# Editing an antibody against a cyanobacterial kinase

The target is serine/threonine-protein kinase B from Cyanobacteriota, possibly just one domain of it. The site consists mostly of loops bearing aromatic, basic and small residues.

Target sequence: MDAKELIRLYNSGQRYFPAANLVRVKLIAAYLPGINLWGADLRRANLAKAKLWGADLSHANLANANLTRANLSGVKLNQANLRGAKLNLAKFYGADFTGAYYDDSTRFSRGFDPESRNMQKF

Starting antibody Fv: VH: QVQLQQSGPEVVKPGASVKMSCKASGYEDDDDVTHWVRQKPGQGLDWIGYIQPENGDTDYDEKFKGKATLTSDTSTSTAYMELSSLRSEDTAVYYCARFDSQSDSGVGFGYWGQGTLVTVSS VL: DIVMTQSPDSLAVSLGERVTMNCKSSQSLALSSGKLSALAWYQQKPGQSPKLLIYWGSIRDSGVPDRFSGSGSGTDFTLTISSVQAEDVAVYYCQQFKRGHTFGGGTKLEIK

Predicted complex (target, then binder):
């Protein structure tokens, strides 16, 4: 699935895209609040500045994804793979990172503490 | 200092069009999503639509499709709204608004322009 | 489309009184997480632009006095002012942001 198809379906009212194949998708600044991407493959996706508040990204594979300046407020990231992901300057108020995976190459916003959020380092 | 500065009031005759502006300054991203809201005299708030300057994406409330056209100019960080085929019931204050990008939450219209009064008189 | 209905249309109270106002949505505003509601409250004083008070149903925006609180979930939401002050004279709007953006009709607060 490419970015234009996803945005078209979302704008038509579709919210459920579980396990979607979105590897390397370009969704820079995309307006997708509340989207359900449960278990989606978003490896190396560019989600910089995306508006994703209230989205469900539980079990999503976000390895090496660019989430720089994304709005992740209220997002579910339970058990998501965030290894190598870029979360610099992202907004994450009320986001749930419980069980999400990270490594030394994962980049967080200033003041973010992955241990206090029950994340797991691998 | 963050600011949304709107263009001045307009007085027009029925059938005319107007184009108003909303210039962002002082934000982390001056080209972020801009929303537009109408308020008729003595009445409540009506969401019109949004524009994302990064990719040109727009969406409109159904009652403003064909009435409002949203554009942007990233070289000046200015969003525009054109209202066409104006009638007396289009007399209102028109606001631009943005989500609060300076808070951890990044949701809710935390920033508003001062409003542009459009008066449609015969 | 999600319809937002506010009640009452207007209130008049004495300084220091506790005030409640209600907002109903035609559909649940709960997000997939179930913890947050896609609902905001705004204050608009005469001649001014709206000001954000509450987001996520219950979270005060920065600088909003403690006397303002939001509560509720699903389709039923309440804005409470615990001790009304003279500067609270305004119209209060709820807004859903789950599917598009829809404002309620407003509740006007006046001091007796």
């Amino acid at each position: 699935m490419d970015a234009k198809e996803l945005i078209r379906l979302y704008n038509s009212g579709q919210r459920y895209f579980p396990a979607a194949n979105l590897v390397r998708v370009k969704l820079i600044a995309a307006y997708l609040p509340g989207i359900n991407l449960w278990g989606a493959d978003l490896r190396r996706a560019n989600l910089a500045k995306a508006k994703l508040w209230g989205a469900d990204l539980s079990h999503a594979n976000l390895a090496n994804a660019n989430l720089t300046r994304a709005n992740l407020s209220g997002v579910k990231l339970n058990q998501a793979n965030l290894r190598g992901a870029k979360l610099n300057l992202a907004k994450f108020y009320g986001a749930d990172f419980t069980g999400a995976y990270y490594d030394d190459s994962t980049r967080f916003s200033r003041g973010f503490d992955p241990e206090s959020r029950n994340m797991q380092k691998f | 200092q963050v600011q949304l500065q709107q263009s001045g009031p307009e007085v027009v005759k029925p059938g005319a069009s107007v184009k108003m502006s909303c210039k962002a300054s002082g934000y982390e991203d001056d080209d972020d999503v801009t929303h537009w809201v109408r308020q008729k005299p003595g009445q409540g708030l009506d969401w019109i639509g949004y524009i994302q300057p990064e990719n040109g994406d727009t969406d409109y409330d159904e009652k403003f499709k064909g009435k409002a056209t949203l554009t942007s100019d990233t070289s000046t960080s200015t969003a525009y709204m054109e209202l066409s085929s104006l009638r007396s019931e289009d007399t209102a204050v028109y606001y631009c608004a943005r989500f609060d990008s300076q808070s951890d939450s990044g949701v809710g219209f935390g920033y508003w322009g001062q409003g542009t009064l459009v008066t449609v008189s015969s | 489309d999600i319809v937002m209905t506010q009640s009452p249309d207007s209130l008049a109270v004495s300084l220091g009184e506790r005030v409640t106002m209600n907002c109903k949505s035609s559909q649940s505003l709960a997000l997939s997480s179930g913890k947050l509601s896609a609902l905001a409250w705004y204050q608009q004083k005469p001649g001014q632009s709206p000001k954000l008070l509450i987001y996520w149903g219950s979270i005060r925006d920065s600088g909003v006095p403690d006397r303002f609180s939001g509560s509720g979930s699903g389709t039923d939401f309440t804005l409470t002012i615990s001790s009304v002050q003279a500067e609270d004279v305004a119209v209060y709007y709820c807004q859903q942001f789950k599917r598009g953006h829809t404002f309620g009709g407003g509740t006007k607060l006046e001091i007796k």

H: and L: mark the binder's heavy and light chains, and unprefixed residues belong to the target. Numbering is sequential along each chain. All structures and outcomes are computed, with no experimental confirmation.

## Round 1: L:S32P and L:I59N

Are these edits predicted to hurt or help binding?

Result: Neither, so the starting design stays. In CDR-L1, proline rests against D56 and K76, which serine only grazes. In CDR-L2, asparagine keeps isoleucine's contact with Y93 and adds a hydrogen bond, without evident net benefit.

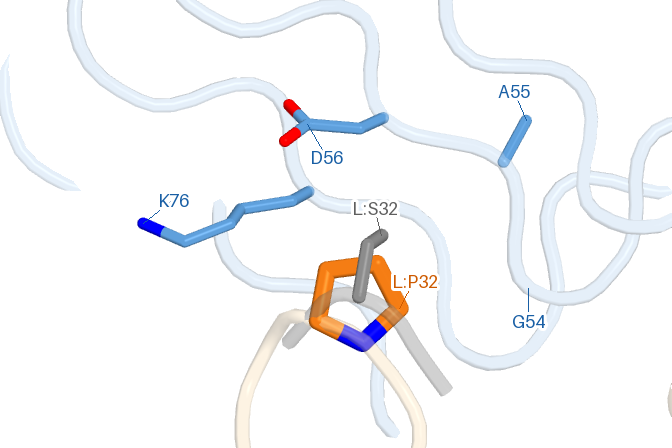
L:S32P beside G54, A55, D56 and K76, with the old side chain gray, the new one orange and target residues blue. Throughout, dashed lines are the polar contacts of just the one model drawn; the discussion ignores those that don't recur across predictions.

## Round 2: L:L31A

What is the predicted binding outcome of this edit?

Result: Improved binding, and the edit is kept. This CDR-L1 position shifts its contact from G54 to G74. Nearby, L:S32 gains a hydrogen bond to the backbone of G54, and L:S33 to those of G74 and G94. The smaller side chain probably lets the loop settle against this glycine-rich surface.

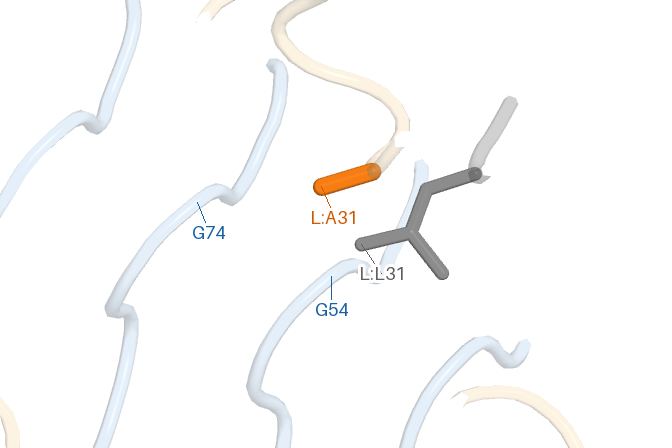
L:L31A with G54 and G74.

## Round 3: H:E28V, H:G106D and L:I59N

What would you expect these edits to do to binding?

Result: Probably strengthen it, and all are carried forward. In CDR-H3, aspartate forms a salt bridge with K91 and, like the glycine backbone before it, hydrogen-bonds to N71. L:N59 trades packing for a hydrogen bond with Y93. Meanwhile, H:V28 in CDR-H1 gives up a salt bridge with R69, and H:S105 loses its hold on N71, S73 and Y93. The new charge pair may outweigh those losses, but its effect is not isolated.

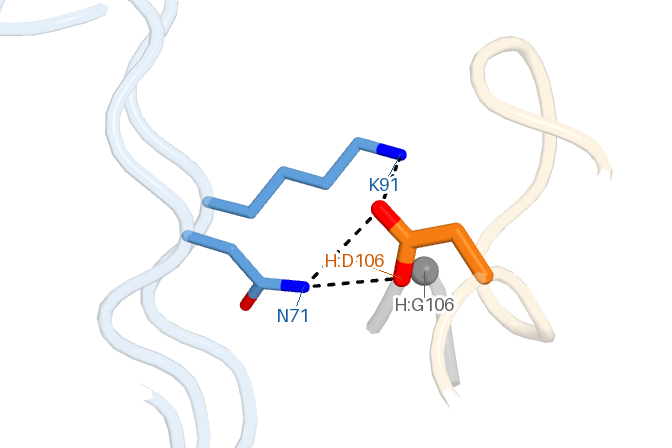
H:G106D with N71 and K91.

## Round 4: H:F99Y and H:V107A

What do these edits do to predicted binding?

Result: They weaken it greatly and are discarded. In CDR-H3, tyrosine retains phenylalanine's contacts with Y31 and W53 and hydrogen-bonds to Y31, but alanine loses valine's contact with W53. The salt bridge from H:E54 to K49 also goes, while hydrogen bonds to N11 appear. Uncovering the tryptophan or accommodating the added hydroxyl could be the cost.

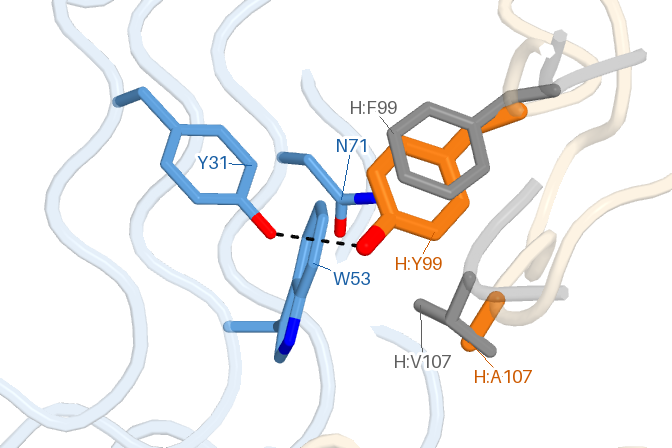
H:F99Y and H:V107A with Y31, W53 and N71.

## Round 5: L:S32A and L:F97Y

Does this variant weaken or strengthen the modelled association?

Result: It strengthens it and becomes the best design so far. L:A32 loses serine's side-chain hydrogen bond to G54, keeps the backbone one and the D56 contact, and adds contact with A55. In CDR-L3, tyrosine engages W53 as phenylalanine does, through packing and a backbone hydrogen bond. Either edit could supply the gain.

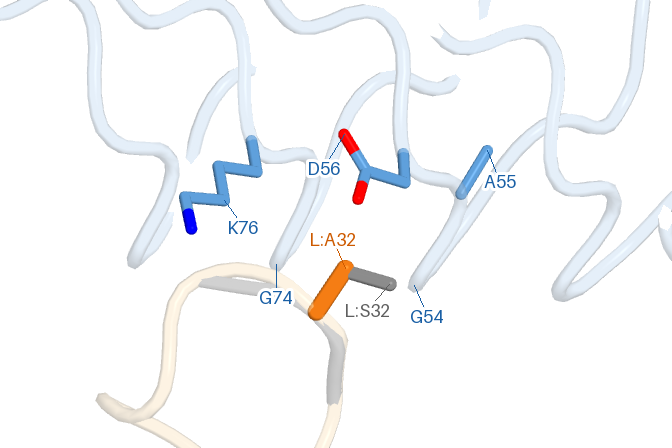
L:S32A with G54, A55 and D56.

## Round 6: H:D32E and H:V33P

Do these edits impair predicted binding?

Result: No, it is left intact, though neither is adopted. In CDR-H1, the longer glutamate reaches K51 for a salt bridge where aspartate has no lasting contact. Proline takes valine's place against Y31, and H:F99 loses contact with that ring, possibly offsetting any gain.

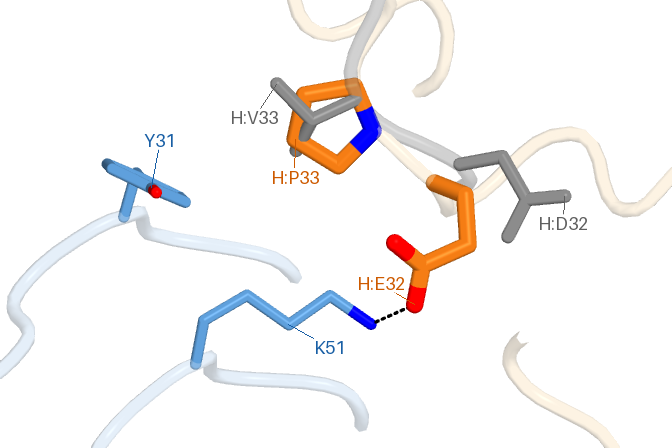
H:D32E and H:V33P with Y31 and K51.

## Round 7: L:Y97V

Is this edit expected to hurt or help binding?

Result: It hurts, so tyrosine stays. Valine still touches W53 but loses the backbone hydrogen bond, and new contacts elsewhere with Y31 and Y93 do not compensate. An aromatic ring probably fits the tryptophan better and helps position the backbone.

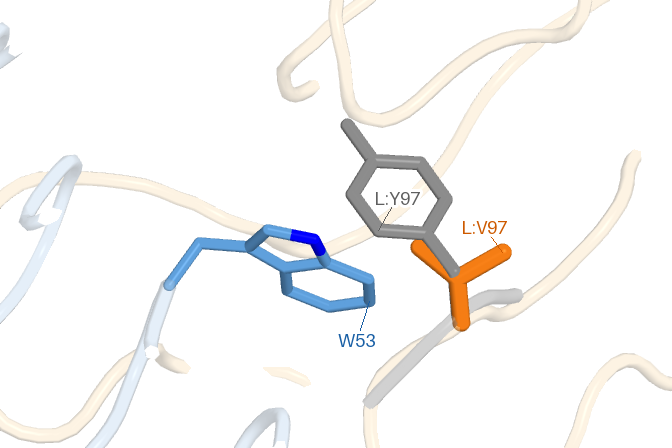
L:Y97V with W53.

## Round 8: H:T58S, H:G108A and L:R99S

How would you characterise the predicted outcome of these edits?

Result: Improved binding, and all are kept. In CDR-L3, arginine bonds to the G13 backbone but lies against the similarly charged R15. Serine instead hydrogen-bonds to R15, plausibly relieving repulsion. H:S58 only skims N11 and H:A108 has no stable contact, like their predecessors, but either may act indirectly. Elsewhere, H:D104 gains contact with Y93.

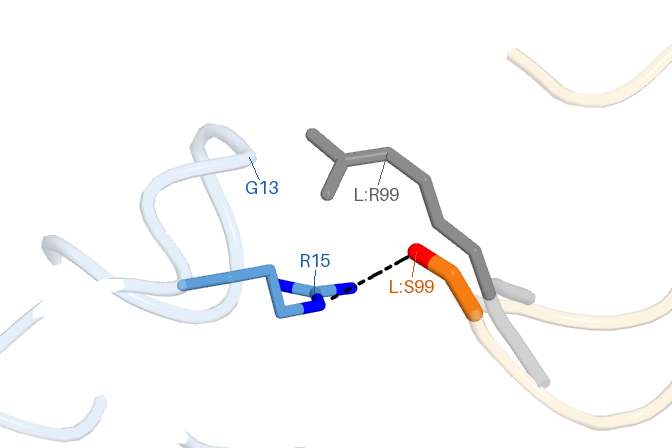
L:R99S with G13 and R15.

## Round 9: H:Q102D and H:D104E

What, if anything, would you expect these edits to do to binding strength?

Result: Probably nothing, and neither is retained. In CDR-H3, H:D102 stays at the fringe of K91 as glutamine does, and H:E104 lies against Y93 as aspartate does. The added charge forms no salt bridge.

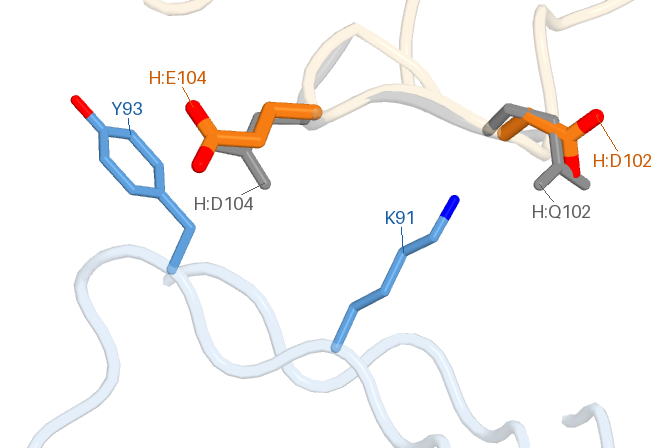
H:Q102D and H:D104E with K91 and Y93.

## Round 10: H:Q52I and H:Q102D

What does this pair do to modelled binding?

Result: Nothing notable, so the best design so far stands. In CDR-H2, isoleucine exchanges glutamine's contact with A29 for one with Y31, apparently an even trade. H:D102 again only brushes K91.

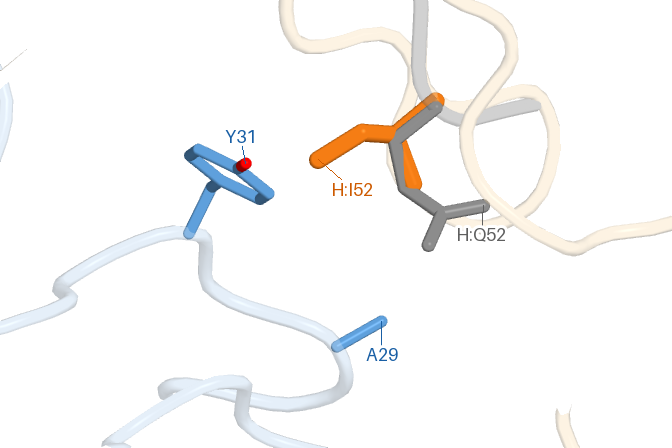
H:Q52I with A29 and Y31.

## Round 11: H:D104E, L:A31L and L:H101F

Does this variant weaken or strengthen the predicted association?

Result: It weakens it sharply and is dropped. Leucine moves the CDR-L1 contact from G74 back to G54. In CDR-L3, phenylalanine touches Y31 but cannot make histidine's hydrogen bond. H:E104 turns from Y93 to K91, and other acidic residues replace H:E54 at K49. Round 2 makes leucine a suspect, though the other edits may contribute.

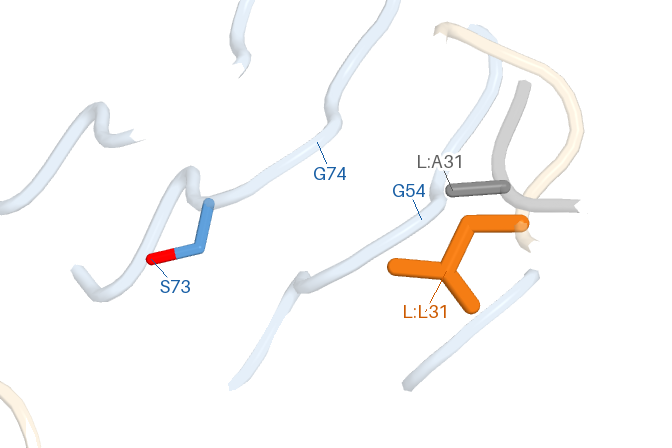
L:A31L with G54, S73 and G74.

## Round 12: H:H35K, H:D100A and L:S99G

Do these edits impair computed binding?

Result: Yes, and they are rejected. Lysine in CDR-H1 loses histidine's packing against Y31, and glycine lacks the hydroxyl to bond with R15. H:A100 in CDR-H3 gives up only a glancing contact with K91. The first two losses seem likelier causes, but cannot be separated.

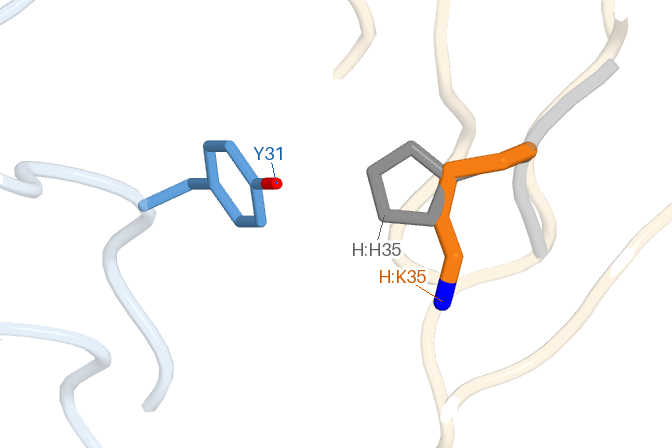
H:H35K with Y31.

## Round 13: H:E54S, H:D57N and L:A32P

Are these edits predicted to hurt or help binding?

Result: They hurt badly, and none is kept. In CDR-H2, serine loses glutamate's salt bridge with K49 and contact with A29, while neighbouring H:N55 loses its bonds to the I28 and A29 backbone. H:N57, like aspartate, hardly reaches I7. Proline fits against G54, A55 and D56 but, lacking an amide hydrogen, loses alanine's backbone bond to G54. Disruption of either loop could explain the drop.

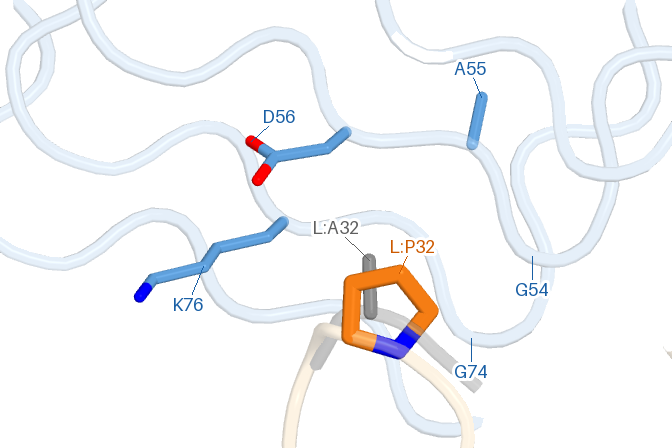
L:A32P with G54, A55 and D56.

## Round 14: L:G57A

What binding outcome is predicted for this edit?

Result: Unchanged binding, and glycine stays. Neither residue makes lasting contact from this CDR-L2 position, so the extra methyl group apparently has nothing to engage.

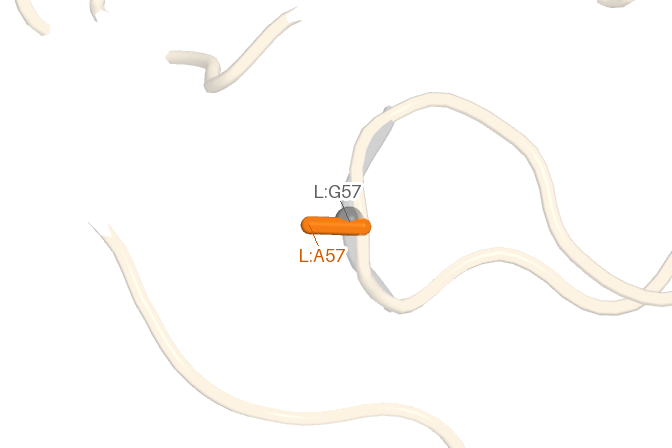
L:G57A, with no target residue close enough to draw.

## Round 15: L:A31L, L:L36V and L:S99I

What effect on binding strength would you expect from these edits?

Result: They probably weaken it and are set aside. L:L31 touches W53 and G54 as well as G74, but the shorter L:V36 in CDR-L1 keeps Y93 and loses G94. Nonpolar L:I99 loses the hydrogen bond to R15. Farther away, H:E54 and H:N55 lose their bonds to the target. The edits' individual shares are unknown.

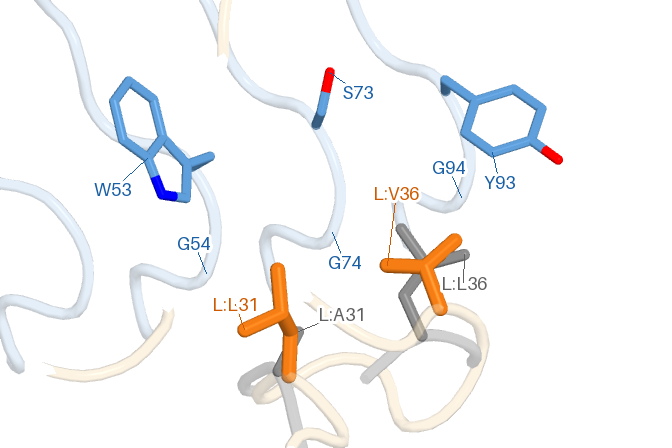
L:A31L and L:L36V with W53, G54, G74, Y93 and G94.

## The overall best design

The design from round 8 is predicted to bind far better than the start. It carries H:E28V, H:T58S, H:G106D, H:G108A, L:L31A, L:S32A, L:I59N, L:F97Y and L:R99S.

Final sequence: VH: QVQLQQSGPEVVKPGASVKMSCKASGYVDDDDVTHWVRQKPGQGLDWIGYIQPENGDSDYDEKFKGKATLTSDTSTSTAYMELSSLRSEDTAVYYCARFDSQSDSDVAFGYWGQGTLVTVSS VL: DIVMTQSPDSLAVSLGERVTMNCKSSQSLAAASGKLSALAWYQQKPGQSPKLLIYWGSNRDSGVPDRFSGSGSGTDFTLTISSVQAEDVAVYYCQQYKSGHTFGGGTKLEIK

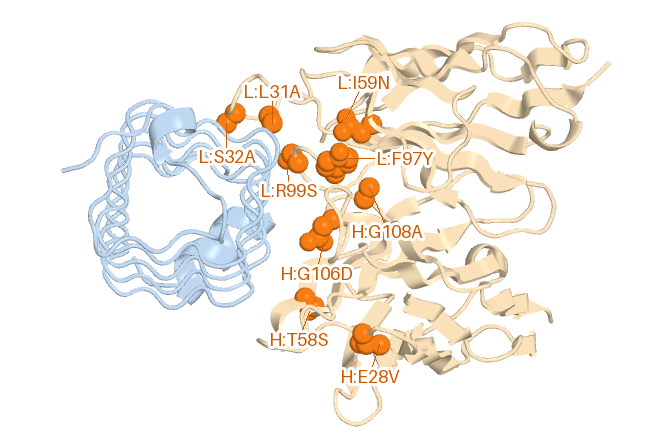
The final complex, with the target pale blue, the binder pale orange and side chains that differ from the start as orange spheres.

## What this target wants

The predictions most clearly favor small L:A31 beside the target's glycines and aromatic L:Y97 against W53, since both are tested alone.

Grouped edits suggest further preferences: acidic H:E54 and H:D106 facing K49 and K91, small polar L:S99 beside R15, and L:A32 with its backbone free to bond to G54. The favored design also surrounds Y31 and W53 with the rings of H:H35, H:F99 and L:H101 and with nonpolar H:V107, while L:L36 covers Y93 and G94.

The predictions argue against leucine in place of L:A31 and valine in place of L:Y97. More tentatively, they disfavor positive charge beside R15, trimming H:E54 or H:V107, and giving up hydrogen bonds for extra packing.